Scientist: How does a helical binder grip a surface where small nonpolar side chains and exposed backbone lie right beside charges of both signs? That is the problem posed by this cold-shock protein from Hyphomicrobiales.

The target sequence is MQPYSARAPAAVTPHGIFIQPDDGGADVFVHISAVERAGLRGLNDGQKIKYEIVQDRRSGKSSADNLSVD

The starting minibinder, 91 residues long, is SKIKQLAMMLFFQVRLQASRMKKKGISLEEVVKEIKNSKNFKKIKKLSKKERKEVAKIMRENFKEVKKDIDKELALLVKELLKKVIKELLN

Colleague: All the structures and binding changes here are computed, not measured. The binder's first helix lies across the site, with M8, M9, F12 and L16 covering target residues that include V12, P14, I32 and V35. Nearby are the target's charged E36, R41 and D45. Each round is compared with the reference, the best design so far.

Scientist: What does F12I do, in that first helix?

Colleague: Predicted affinity stays about the same. The phenylalanine spreads over the target's V12, G16, I17, I32 and V35, while isoleucine keeps only V12 and I32. The ring's broad coverage seems dispensable, but the starting design remains the reference.

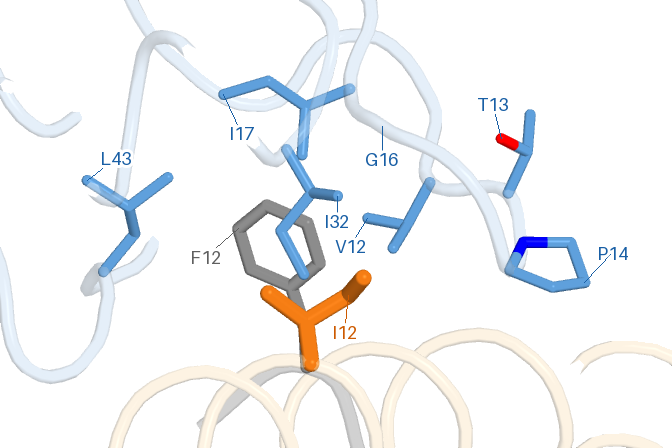
F12I near target V12, G16, I17 and I32, with the old side chain gray, the new one orange and target residues blue. In every panel, a dashed line is a polar contact in that particular model; the text follows the consensus of the predictions, so the two can differ.

Scientist: And Q13E+N40A+L74Y?

Colleague: Predicted affinity decreases sharply. Binder position 13 loses its contact with target G42, and alanine at 40, in the third helix, cannot make asparagine's hydrogen bond to the target's L43 backbone. Y74 gains a hydrogen bond to target E36. Losing hold of the G42 and L43 loop may be the cost, though no replacement is isolated.

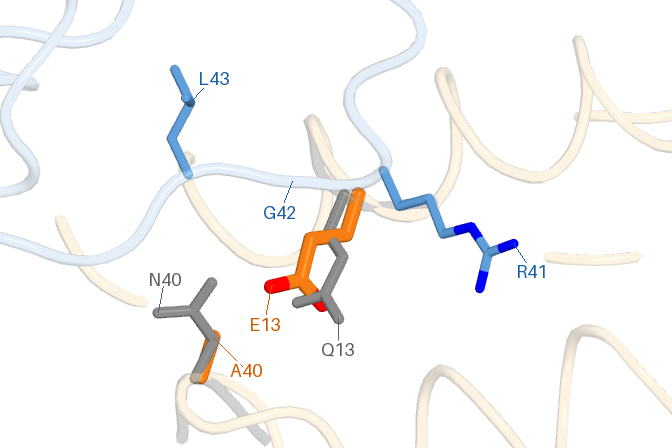
Q13E and N40A beside target R41, G42 and L43.

Scientist: What about Q17R+K23T+E34L?

Colleague: There is a large decrease in predicted affinity. Leucine removes the salt bridge from E34, in the binder's second helix, to target R41, while R17 brings a positive charge up against that same arginine. T23 loses a faint contact with target E36. Trading attraction for repulsion at R41 is a plausible cause.

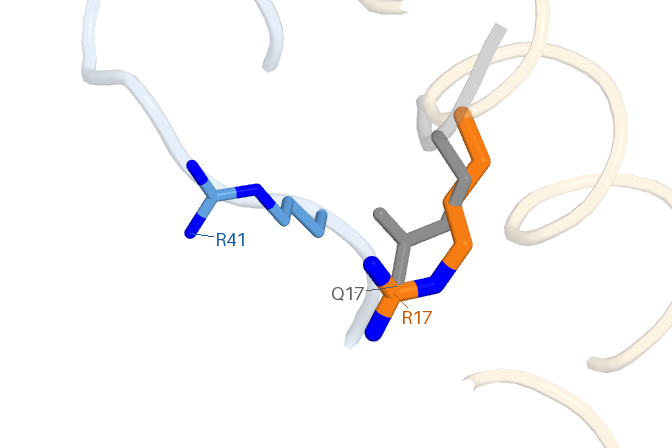
Q17R next to target R41.

Scientist: How does R15Y+R20N+N62L fare?

Colleague: Predicted affinity decreases. Y15 keeps the arginine's hydrogen bond to the target's P14 backbone, and N20 removes a positive charge near target R41, both of which look harmless. But N20 also gives up packing against R41, L62 loses a light touch on P14, and binder M8 slips off target T13 and P14. The blame can't be divided.

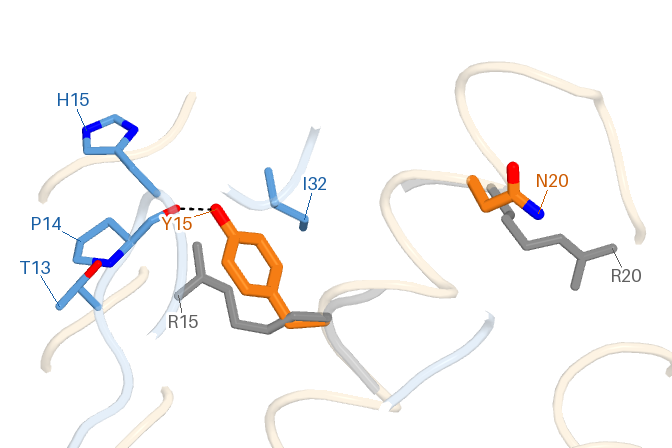
R15Y and R20N with target T13, P14, H15 and I32, the old binder laid onto the new pose.

Scientist: What happens with F12M?

Colleague: Predicted affinity is essentially unchanged. Methionine still meets the target's G16 and I32 but leaves V12, I17 and V35. As with isoleucine, a nonaromatic side chain that reaches I32 appears sufficient.

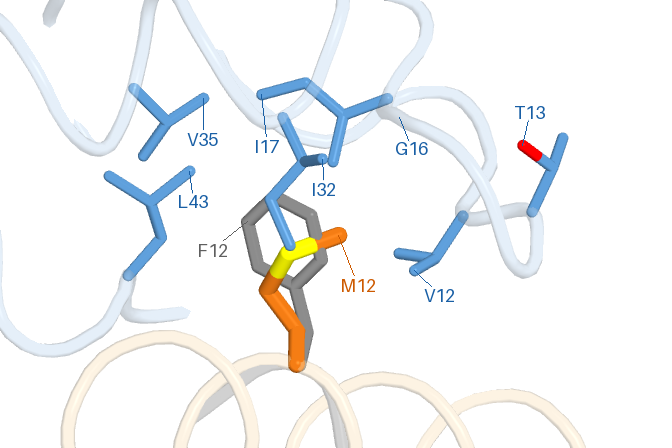
F12M among target V12, G16, I17, I32 and V35.

Scientist: And R15L alone?

Colleague: It decreases predicted affinity. Arginine donates a hydrogen bond to the target's P14 backbone and rests against I32. Leucine has no side-chain donor and only grazes those residues. That suggests the polar contact is useful, though the tyrosine variant shows that keeping it guarantees nothing.

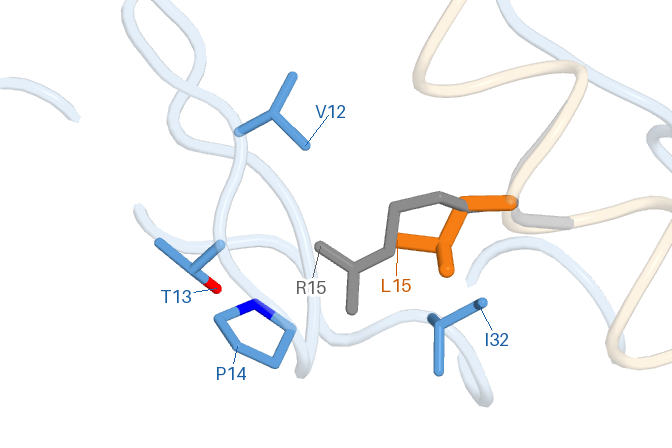
R15L near target V12, T13, P14 and I32, the old binder laid onto the new pose.

Scientist: What comes of M8E+F12L+R15F?

Colleague: Predicted affinity decreases here too. E8 keeps target V12 but lets go of T13 and P14. L12 trades the phenylalanine's whole patch, including target I32, for L43. F15 reaches I32 but cannot hydrogen-bond to P14. Any of these losses could contribute.

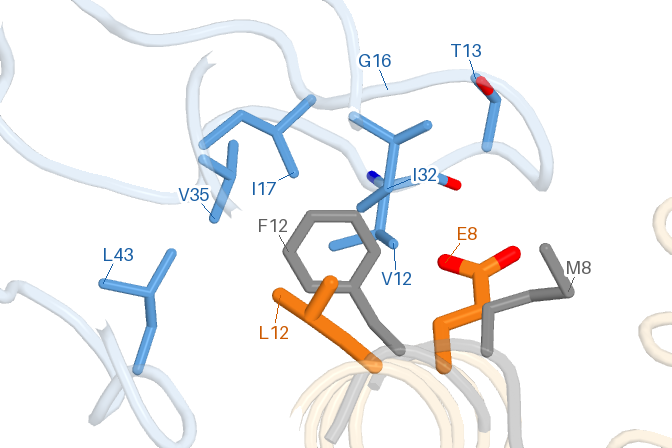
F12L and M8E with target V12, T13, I32 and L43.

Scientist: Does Q17Y change anything?

Colleague: It brings a decrease in predicted affinity. Glutamine only brushes target R41, whereas tyrosine lies against it, often a favorable pairing. Binder L16 loses target G42, but that also happens in rounds with no change, so the contacts don't explain this result.

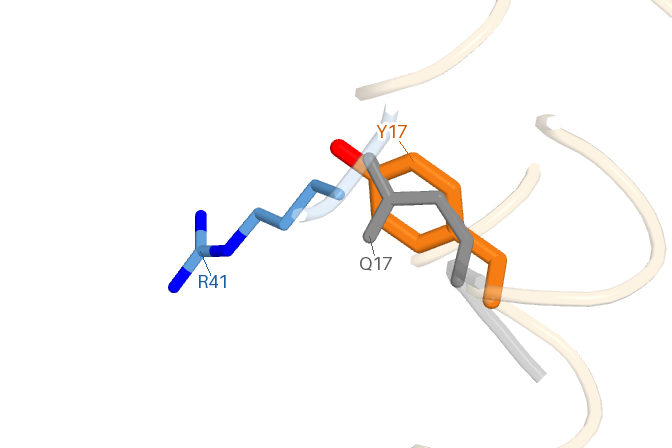
Q17Y beside target R41.

Scientist: What about L16Q+S19T+N40G?

Colleague: Predicted affinity decreases greatly, and the binder can't be placed reliably, so its new contacts are unknown. In the reference, L16 nestles among target V35, E36, L40, R41 and G42, S19 meets E36, and N40 bonds to the L43 backbone. Making a central leucine polar and removing that hydrogen bond could each be costly.

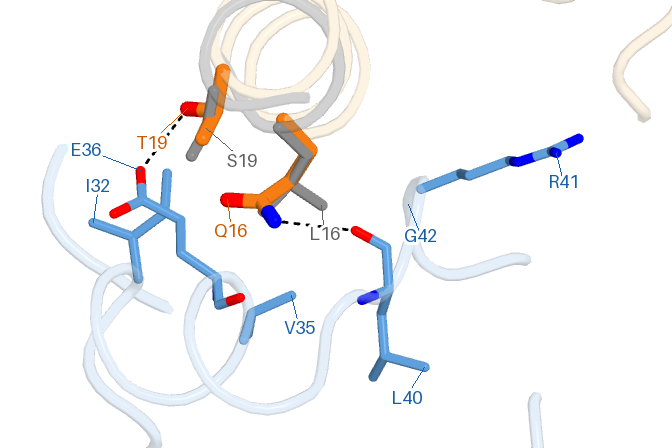
L16Q and S19T with target V35, E36, L40, R41 and G42.

Scientist: And E65K, in the fourth helix?

Colleague: Predicted affinity holds roughly level. The glutamate just skims target P14 and H15, and lysine makes no lasting contact. This position is probably too peripheral for a charge reversal to matter.

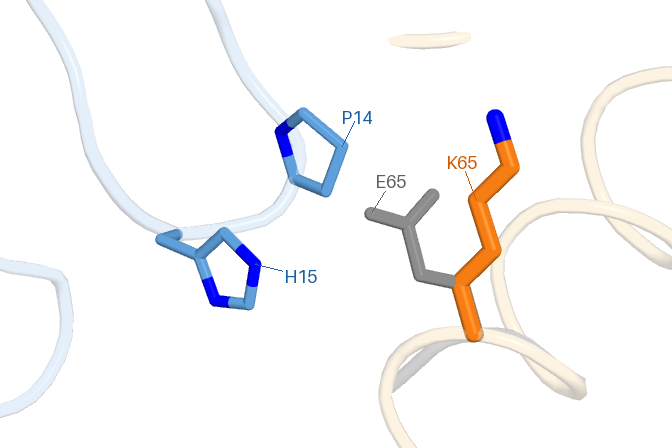
E65K near target P14 and H15.

Scientist: How about Q5I+Q13W+E34D?

Colleague: There is no real change in predicted affinity. I5 comes just within reach of target P9 and D45. W13 keeps glutamine's contact with target G42, adds R41 and hydrogen-bonds to the L43 backbone, while D34 preserves the salt bridge to R41. Extra contacts need not add up to a gain, and the starting design is still the reference.

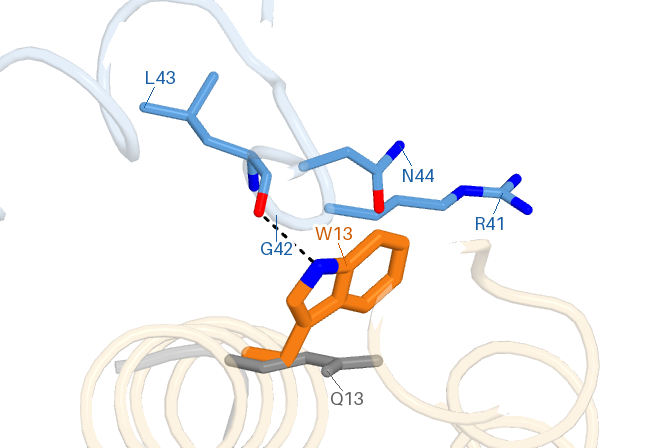
Q13W against target R41, G42, L43 and N44.

Scientist: What does Q5K do?

Colleague: Predicted affinity increases. Glutamine, near the start of the first helix, has no consistent partner. Lysine's long, positive side chain forms a salt bridge with target D45 and a hydrogen bond to the P9 backbone, which likely secures this end of the helix. This design becomes the reference.

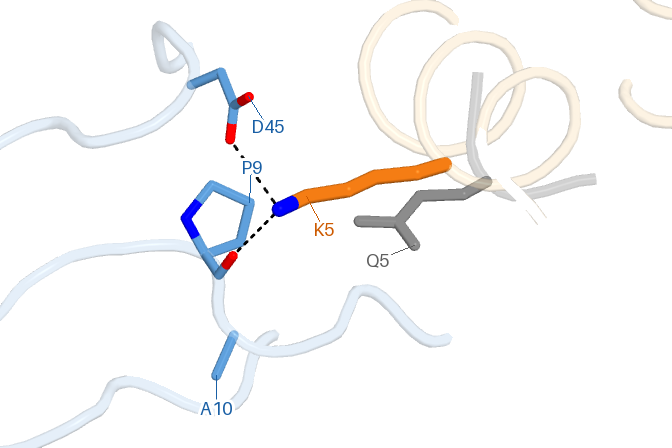
Q5K with target P9, A10 and D45.

Scientist: From there, M9S+K43Q+V66L?

Colleague: Predicted affinity decreases steeply. M9 lies against target P9, N44 and D45, and little serine keeps only glancing contact with P9 and V12. Q43 loses a faint contact with D45, while L66 meets target P14 as valine does. The binder's K5 and R15 also lose their hydrogen bonds to the target backbone. Too little bulk at 9 may loosen the helix, though that isn't tested alone.

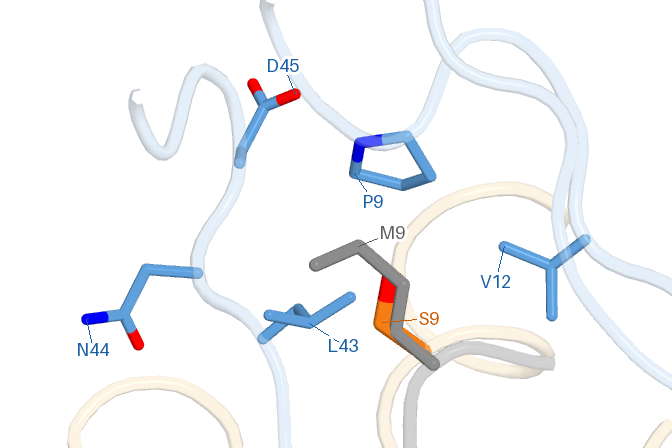
M9S amid target P9, V12, L43, N44 and D45.

Scientist: And M8G+M9L+N62F?

Colleague: This set increases predicted affinity. Glycine gives up nearly all of M8's contact with target V12, T13 and P14, but F62, from the fourth helix, now covers exactly those residues, where asparagine hardly reached P14. L9 sits against target P9, L43 and D45. Perhaps glycine makes room for the ring, but the credit is shared. All three enter the reference, even though K5 loses its salt bridge and hydrogen bond.

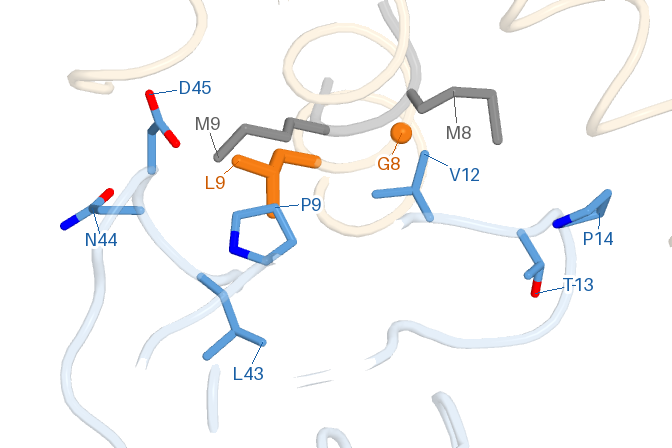
M9L and M8G with target P9, V12, T13, P14, L43 and D45.

Scientist: What about K5E+F12I+R15Q?

Colleague: Predicted affinity increases, and this is the new reference. Q15 keeps arginine's hydrogen bond to the target's P14 backbone and its contact with I32, so a neutral donor can serve. I12 retains target G16 and I32 but drops I17. E5 rests on target P9 as lysine does, yet puts a negative charge near D45. The contacts offer no clear reason for the gain.

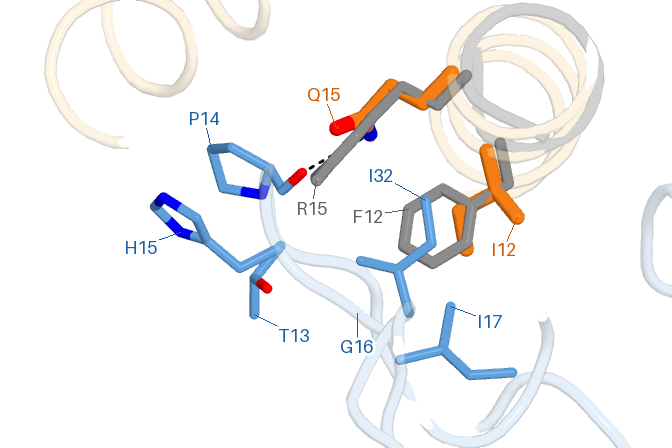
F12I and R15Q near target P14, G16, I17 and I32.

Scientist: How does R20E fare?

Colleague: Predicted affinity hardly moves, so the reference stands. Repulsion between the binder's arginine and target R41 becomes a salt bridge, which sounds helpful. Water may screen these charges, or the arginine's lost packing may offset the gain.

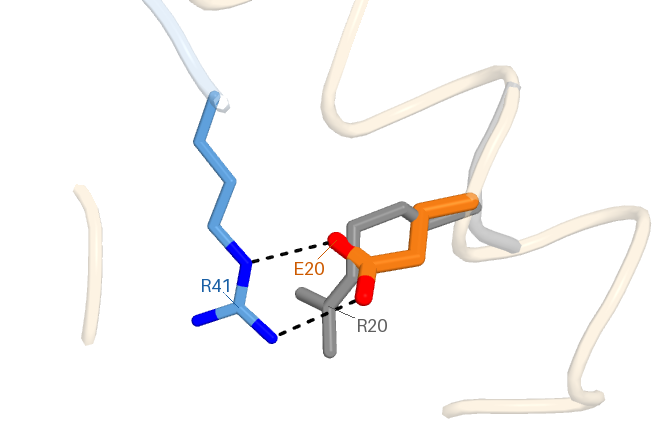
R20E facing target R41.

Scientist: And Q15D+L16F+E65R?

Colleague: The decrease in predicted affinity is large. D15 still meets target I32, but its carboxylate cannot donate the hydrogen bond to P14. F16 keeps target E36 and R41 and adds L40, but loses leucine's contacts with I32 and V35. R65 touches P14 as glutamate does. The changes at 15 and 16 are the likelier culprits.

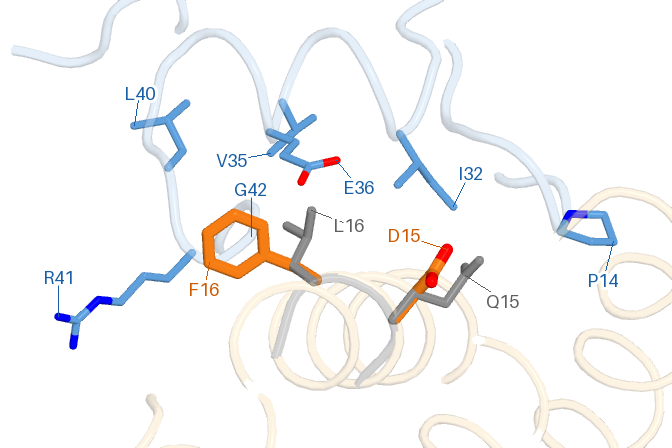
L16F and Q15D with target P14, I32, V35, E36, L40 and R41.

Scientist: What happens with K23E?

Colleague: Predicted affinity remains about level. Lysine forms a salt bridge with target E36, and glutamate has no stable partner, so that bridge apparently contributes little. The reference keeps K23.

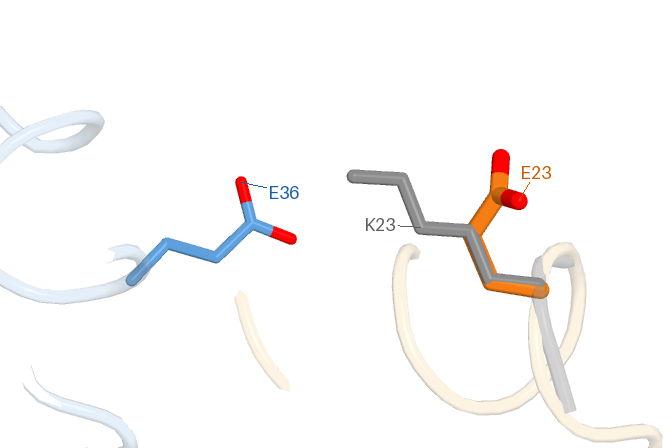
K23E near target E36.

Scientist: Which design comes out best overall?

Colleague: The one carrying Q5E+M8G+M9L+F12I+R15Q+N62F relative to the start. Its predicted affinity is far higher, and its interface is modelled with confidence.

Its sequence is SKIKELAGLLFIQVQLQASRMKKKGISLEEVVKEIKNSKNFKKIKKLSKKERKEVAKIMREFFKEVKKDIDKELALLVKELLKKVIKELLN

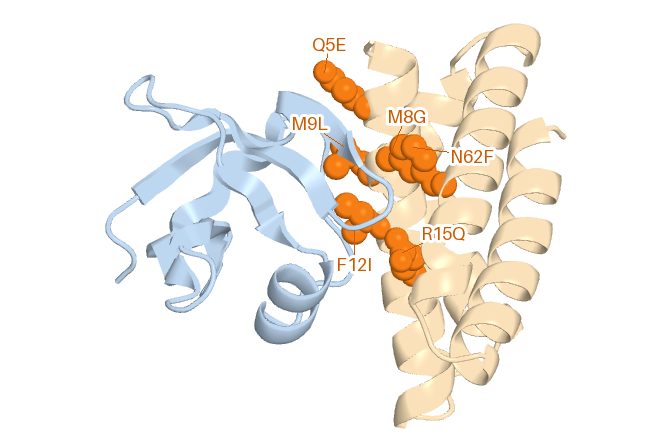
The final complex, with the target pale blue, the binder pale orange and side chains that differ from the start as orange spheres.

Scientist: So what does this target want from a binder?

Colleague: The predictions favor a nonpolar stripe along the first helix: leucine at 9 against target P9 and L43, isoleucine or a similar residue at 12 reaching I32, and leucine at 16 against I32 and V35. They also favor covering the target's V12, T13 and P14, best achieved here with F62 alongside G8.

Around that, they favor hydrogen bonds to the target backbone, from a donor such as glutamine at 15 to P14 and from N40 to L43, plus an acid at 34 facing target R41. Single charge reversals at 20, 23 and 65 matter little. Lysine at 5 helps the starting design, but the best one does without it.

Avoid leucine at 15 and tyrosine at 17, each of which decreases predicted affinity alone. On weaker evidence from combined replacements, also avoid serine at 9, aspartate at 15, glutamine or phenylalanine at 16, arginine at 17, and giving up N40 or the acid at 34.